Interface mutations in a minibinder against RNA polymerase subunit sigma-24

The site on RNA polymerase subunit sigma-24 from Flavobacteriales posed a problem of mixed chemistry: a binder had to cover aromatic and aliphatic side chains, spread over helices and loops, while accommodating the charged groups among them. The structures and binding effects described here may be plausible, but all were computed and none was measured.

Target sequence: MTDATVIEALKNRDQKTLKYIYEDNRLAFISFAKKYPIVEDDILDIYQDAIIALRENAINGKIDNLKSELKTYLFSIGKYMIYDKLKQQKRMHLVEDNSSFIENEDTFTFSINNDELTSEQKQLQVAFKTLGQKCKDVLTLFYYRGFDLEDIMNALNYTNKDVVKSQKSRCVKSLKRMIFKN

Starting minibinder, 71 residues: MTFHEFVLSLVRENPELYNPQLGIAFYIEAMIFMAKKYGIDLDDIFDEELTEEEMEELEELLEKFKKKYGR

Each step introduced one or two mutations into the reference, the best binder up to that point, which was initially the starting design.

In step 1, the binder bearing R12T and Q21D was predicted to underperform the reference by a wide margin. Binder position 12 had no steady contact before or after. In helix 2, Gln21 had lain against target Phe108, Phe110 and Phe128; Asp21 kept only Phe128 and formed a salt bridge with target Lys136 as the pose shifted. A short, charged side chain probably suited this aromatic patch poorly, although Q21D was not tested alone.

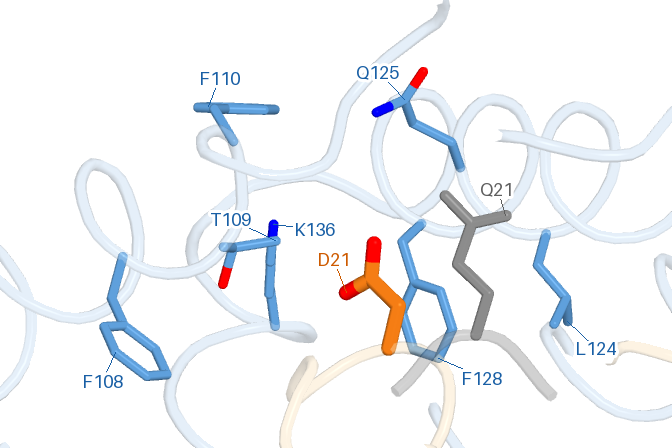
Q21D with target Phe108, Phe110, Phe128 and Lys136; in close-ups, the old side chain is gray, the new one orange and target residues blue. In every panel, a dashed line is a polar contact in that particular model; some don't hold up in repeat predictions, and the text doesn't count them.

In step 2, introducing Y18L sharply lowered the predicted affinity. Tyr18, in a binder loop, had only grazed target Tyr144. Leu18 made a backbone hydrogen bond to it and rested on target Lys87 and Arg91, while binder Gln21 lost target Phe108. That loss may have mattered, but the contacts did not clearly explain so large a decline.

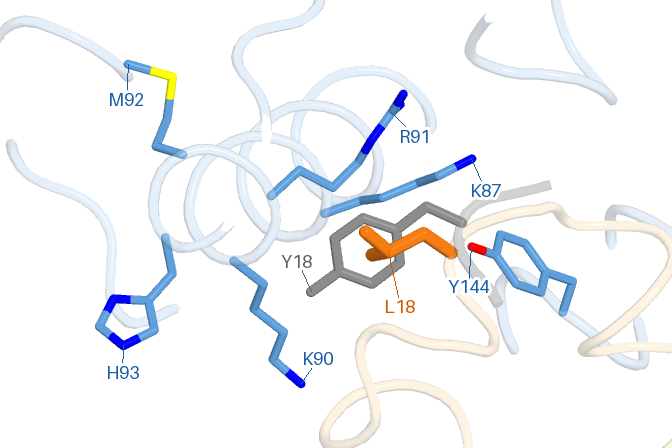
Y18L with target Lys87, Arg91 and Tyr144.

In step 3, modelling suggested that E29D severely hindered recognition of the target. Glu29, in binder helix 2, had leaned on target Phe180, and the variant could not be placed reliably. Aspartate retains the charge but is a methylene shorter, so it may have offered the ring too little nonpolar surface.

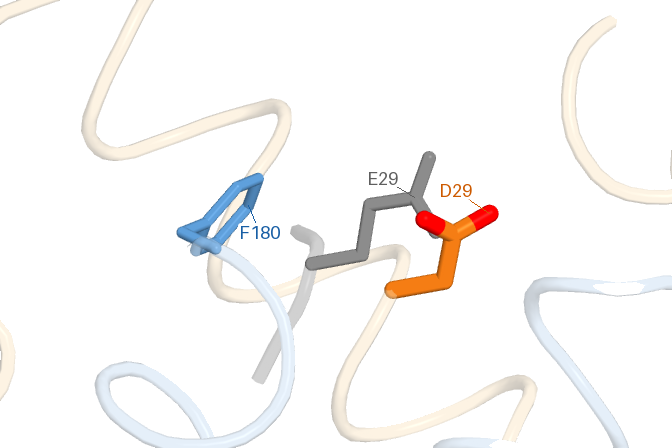
E29D with target Phe180.

In step 4, once L8P and M31Y were introduced, the design became a much weaker binder in the prediction, with no dependable pose. Binder Leu8 had covered target Tyr144 and Gly146, and binder Met31 had met target Tyr143. Proline could have disrupted helix 1, or a rigid tyrosine could have crowded the space filled by flexible methionine; the effects were not separated.

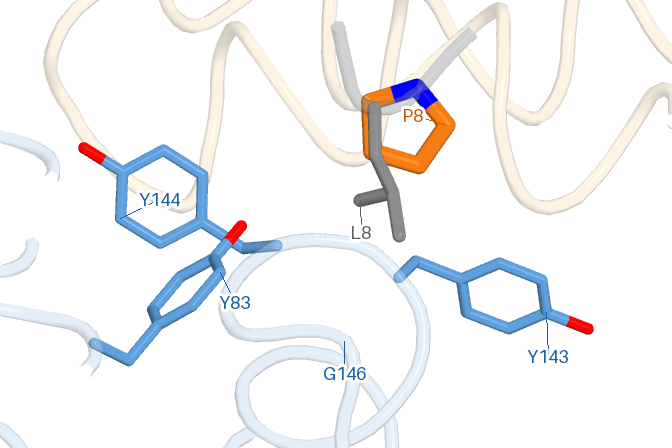
L8P, with the variant laid onto the earlier pose, near target Tyr143, Tyr144 and Gly146.

In step 5, the binder bearing V11M and Y69H fell far below the reference in predicted binding, and its placement was uncertain. Binder Val11 had touched target Tyr144. Tyr69, in binder helix 4, had lain on target Glu120 and Leu124, with a backbone hydrogen bond to Gln121. Either the longer methionine or the smaller, more polar histidine might have spoiled the fit.

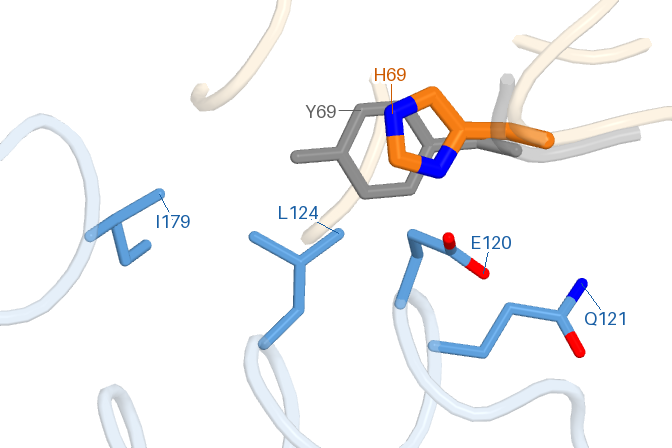
Y69H, with the variant laid onto the earlier pose, near target Glu120, Gln121 and Leu124.

In step 6, introducing E13D and I32V greatly reduced the computed affinity. Neither residue at binder position 13 engaged the target steadily. Ile32 had spanned target Lys176 and Phe180, whereas Val32 reached only Phe180. The pose moved and binder Ile28 lost target Val172, consistent with the smaller valine underfilling this patch, although E13D may have contributed.

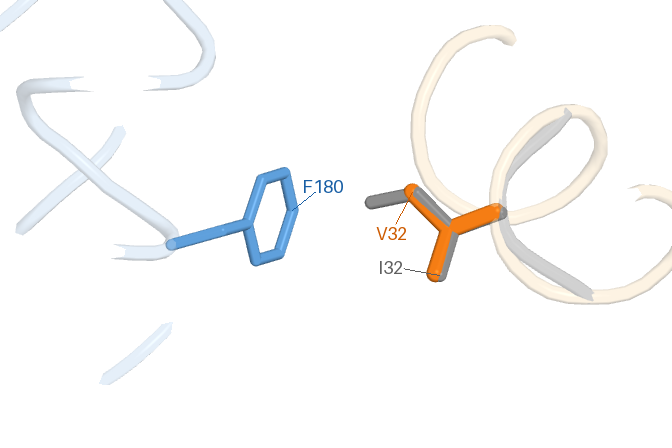
I32V, with the old binder laid onto the new pose, beside target Phe180.

In step 7, the calculations suggested that H4R enhanced recognition, and this variant became the reference. His4, in binder helix 1, had simply rested on target Phe142. Arg4 lay against target Phe142 and Gly146 and hydrogen-bonded to the backbone of Phe142, Gly146 and Phe147. Its long side chain and guanidinium donors seemed well matched to the carbonyls where this target helix ran into a loop, apparently outweighing the loss of binder Phe46's contact with Phe142.

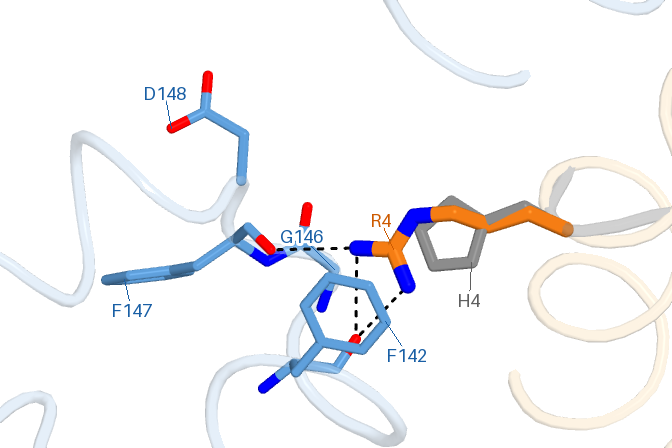
H4R, with the old binder laid onto the new pose, near target Phe142, Gly146 and Phe147.

In step 8, once R4E was introduced, the design was predicted to be a far weaker binder and had no reliable pose. A glutamate carboxylate cannot donate the hydrogen bonds that binder Arg4 had made to the target backbone, and it was probably repelled by the same carbonyl oxygens.

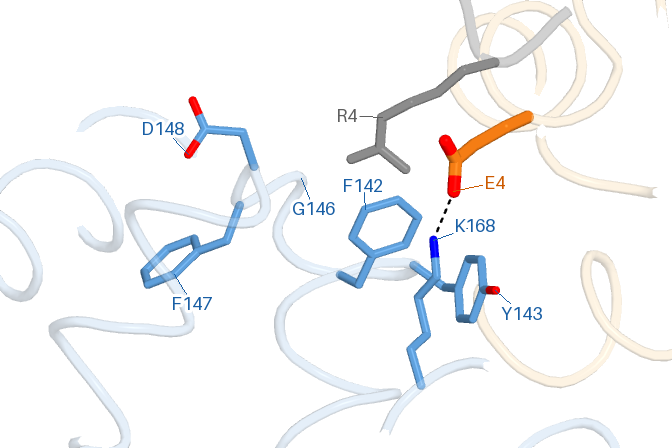
R4E with target Phe142, Gly146, Phe147 and Asp148.

In step 9, the binder bearing I24T and Y27F was computed to perform much worse than the reference. Binder Ile24 had sat among target Phe128, Leu139 and Thr140; Thr24 exchanged Thr140 for Tyr143. Binder Phe27 met target Tyr143, as Tyr27 had. In the altered pose, binder Ile28 lost target Leu175, and binder Asp43 lost its hydrogen bond to target Ser169. Placing a hydroxyl in a largely nonpolar pocket was a plausible cause, but neither mutation was isolated.

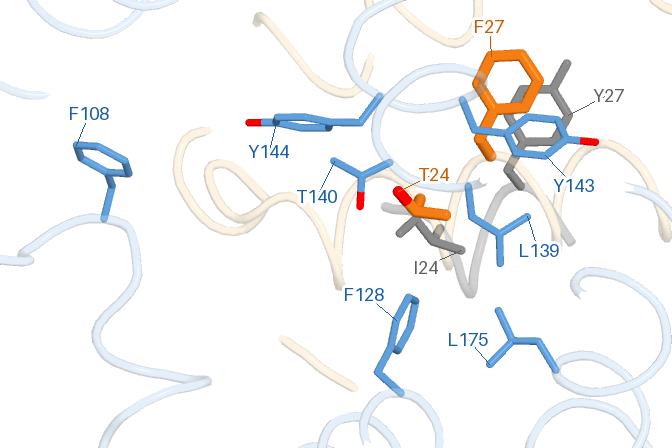
I24T and Y27F with target Phe128, Leu139, Thr140 and Tyr143.

In step 10, introducing M34I and K68R raised the predicted affinity, and both were carried into the reference alongside H4R. Binder position 34 had no steady target contact in either form. Binder Lys68 had lain on target Glu120, while Arg68 only brushed Thr118 and Glu120. The pose adjusted, giving binder Asn19 a hydrogen bond to the backbone of target Phe108 and bringing binder Pro20 against target Thr140. The benefit thus appeared indirect and could not be assigned to either mutation.

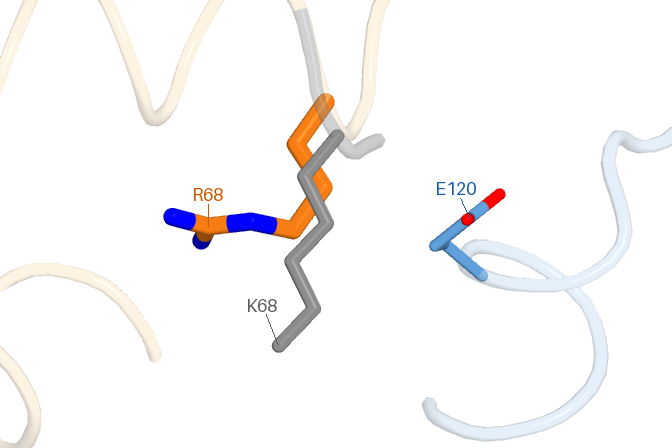
K68R with target Glu120.

In step 11, modelling indicated that Q21E strongly impaired recognition. Binder Gln21 had been lodged among target Phe108, Phe110, Leu124 and Phe128, but Glu21 only skimmed Gln125, Phe128 and Lys136. The binder shifted, and its Asn19 lost the hydrogen bonds to the backbone of target Phe108 and Thr109. Because the two side chains are similar in size, the likely cause was the cost of burying a charge, in keeping with Q21D.

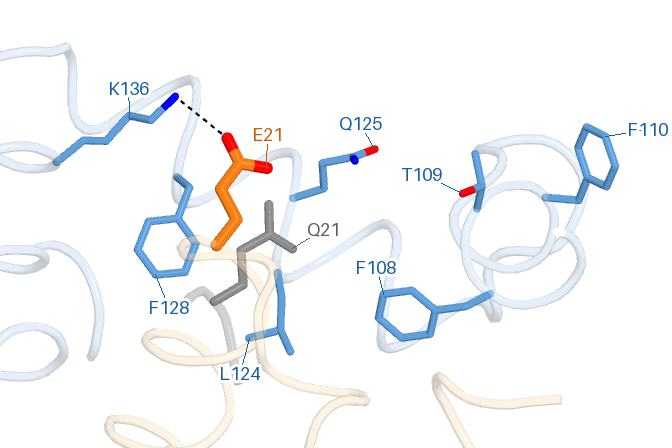
Q21E with target Phe108, Phe110, Phe128 and Lys136.

In step 12, once Y18F and P20S were introduced, the design was expected to bind much more weakly. Binder position 18 remained in marginal contact. Pro20, at the start of binder helix 2, had nestled against target Glu103, Phe108, Thr140 and Tyr144; Ser20 retained only Tyr144. The pose changed and binder Asn19 again lost its bonds to the target loop. The contacts pointed toward P20S, though this pair alone could not establish that.

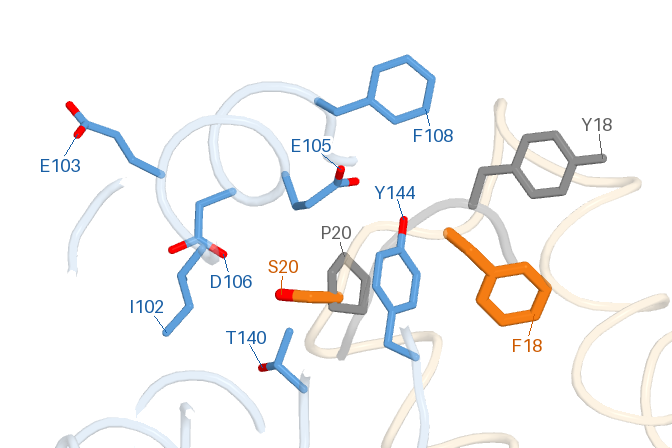
P20S and Y18F with target Glu103, Phe108, Thr140 and Tyr144.

In step 13, the binder bearing A25M and F46D was predicted to perform about like the reference, which was retained. Binder Ala25 had touched only target Leu124, whereas Met25 also reached Phe128, Leu175, Ile179 and Phe180. Binder Phe46 had no steady contact by then, and Asp46 just grazed target Phe142. The added packing may have been offset by F46D, or by binder Gln21 losing target Leu124 and binder Arg4 no longer resting on target Gly146.

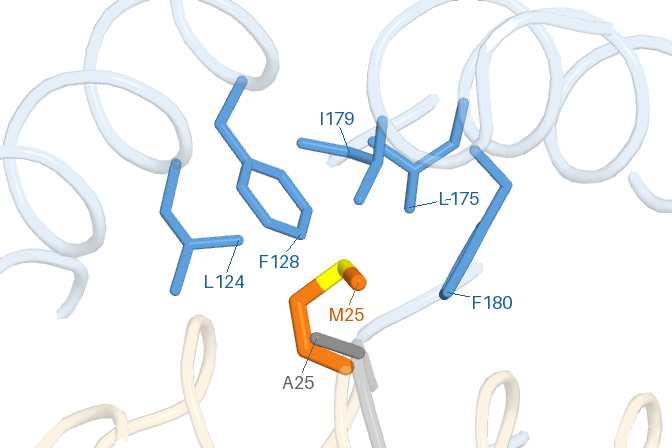
A25M with target Leu124, Phe128, Leu175, Ile179 and Phe180.

In step 14, introducing Q21E with K64E lowered the modelled affinity substantially. Binder position 64 stayed free of steady contacts. Glu21 lay against target Phe108 and Thr109 and hydrogen-bonded to the Thr109 backbone, but gave up Phe110, Leu124 and Phe128. The pose moved, and binder Asn19 lost its bonds to that loop. As in step 11, the carboxylate appeared unable to take the place of the neutral amide.

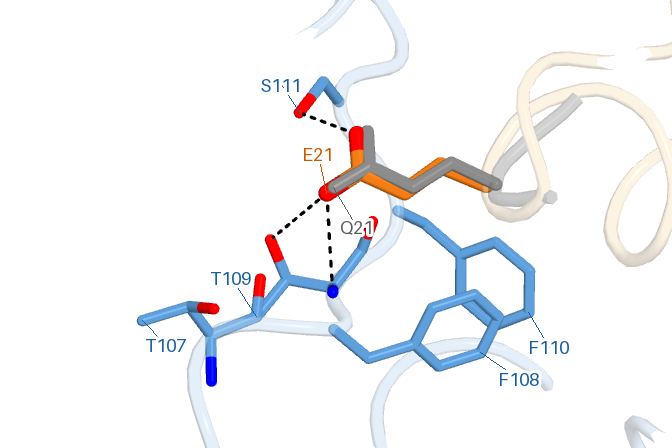
Q21E, with the old binder laid onto the new pose, near target Phe108, Thr109 and Phe110.

In step 15, the predictions suggested that R4W with R68A greatly hindered recognition, leaving no credible pose. Tryptophan is bulky, has a single side-chain donor and probably could not reproduce binder Arg4's bonds to the target backbone. Binder Arg68 had only lightly touched the target, making R4W the likelier cause, although R68A was not excluded.

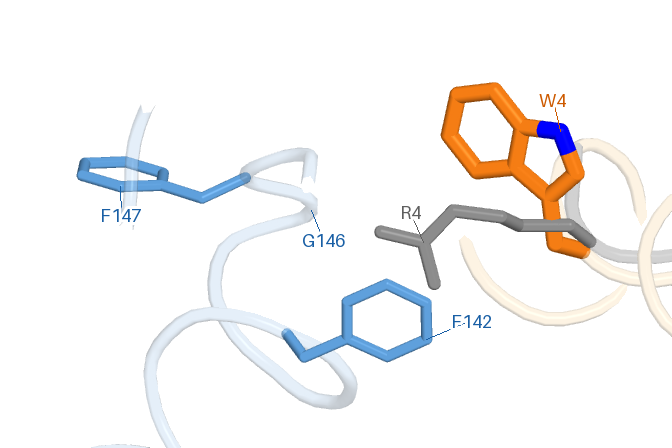
R4W, with the variant laid onto the earlier pose, near target Phe142, Gly146 and Phe147.

In step 16, once P20S was introduced alone, the design became a far weaker predicted binder with an unresolved pose. This mutation was therefore sufficient for a loss like that in step 12. The ring of binder Pro20 probably both filled the space by target Phe108 and Tyr144 and stiffened the start of helix 2, roles that small, polar serine would serve poorly.

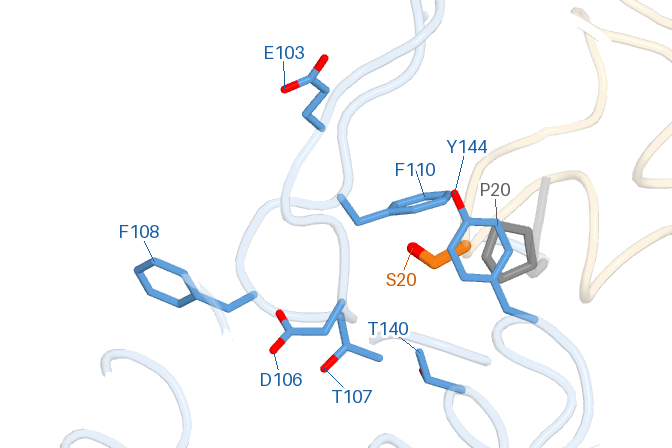
P20S with target Glu103, Phe108, Thr140 and Tyr144.

In step 17, the binder bearing L22I was predicted to underperform the reference heavily and could not be positioned with confidence. Binder Leu22 had rested on target Phe110. Isoleucine is just as hydrophobic but branches nearer the backbone, which may have disturbed that contact or helix 2 itself.

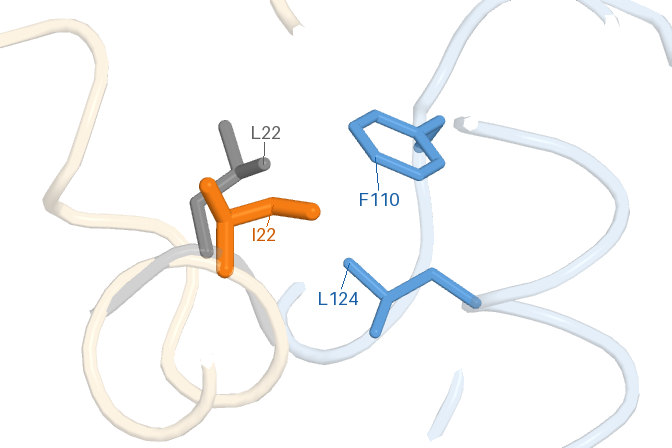
L22I, with the variant laid onto the earlier pose, near target Phe110 and Leu124.

The best design overall was that of step 10, carrying H4R, M34I and K68R. It was predicted to bind far better than the starting design, with a confidently modelled interface.

Final sequence: MTFREFVLSLVRENPELYNPQLGIAFYIEAMIFIAKKYGIDLDDIFDEELTEEEMEELEELLEKFKKRYGR

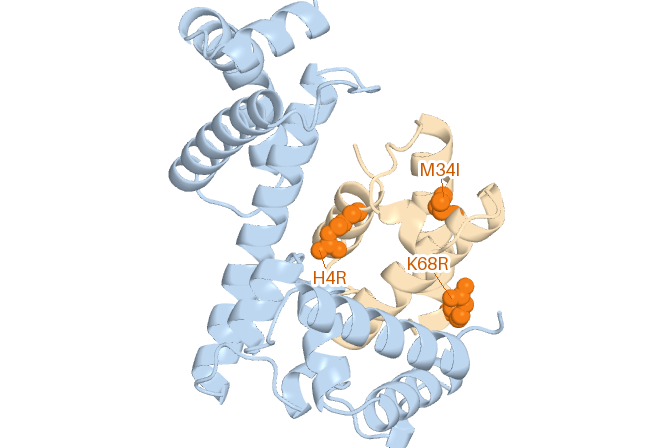
The final complex, with the target pale blue, the binder pale orange and side chains differing from the start as orange spheres.

Overall, the predictions favored a binder with arginine at position 4, donating hydrogen bonds to the target backbone at Phe142, Gly146 and Phe147. Against the target's Phe108 to Phe110 loop, they favored hydrogen bonding from Asn19, followed by rigid Pro20, neutral Gln21 and Leu22. Binder Ile24, Ile28 and Ile32 supplied nonpolar bulk along target Phe128, Leu139, Leu175 and Phe180, and glutamate was preferred to aspartate at position 29. Binder Leu8, Val11, Tyr27, Met31 and Tyr69 extended the interface, though none was tested singly. Ile34 and Arg68 were favored as a pair, and position 25 accepted methionine alongside F46D without net gain. The clearest changes to avoid were acidic residues at positions 4 and 21, leucine at 18, serine at 20, isoleucine at 22 and aspartate at 29. Paired mutations also cautioned against tryptophan at 4, proline in helix 1, and smaller or more polar side chains at 24 and 32.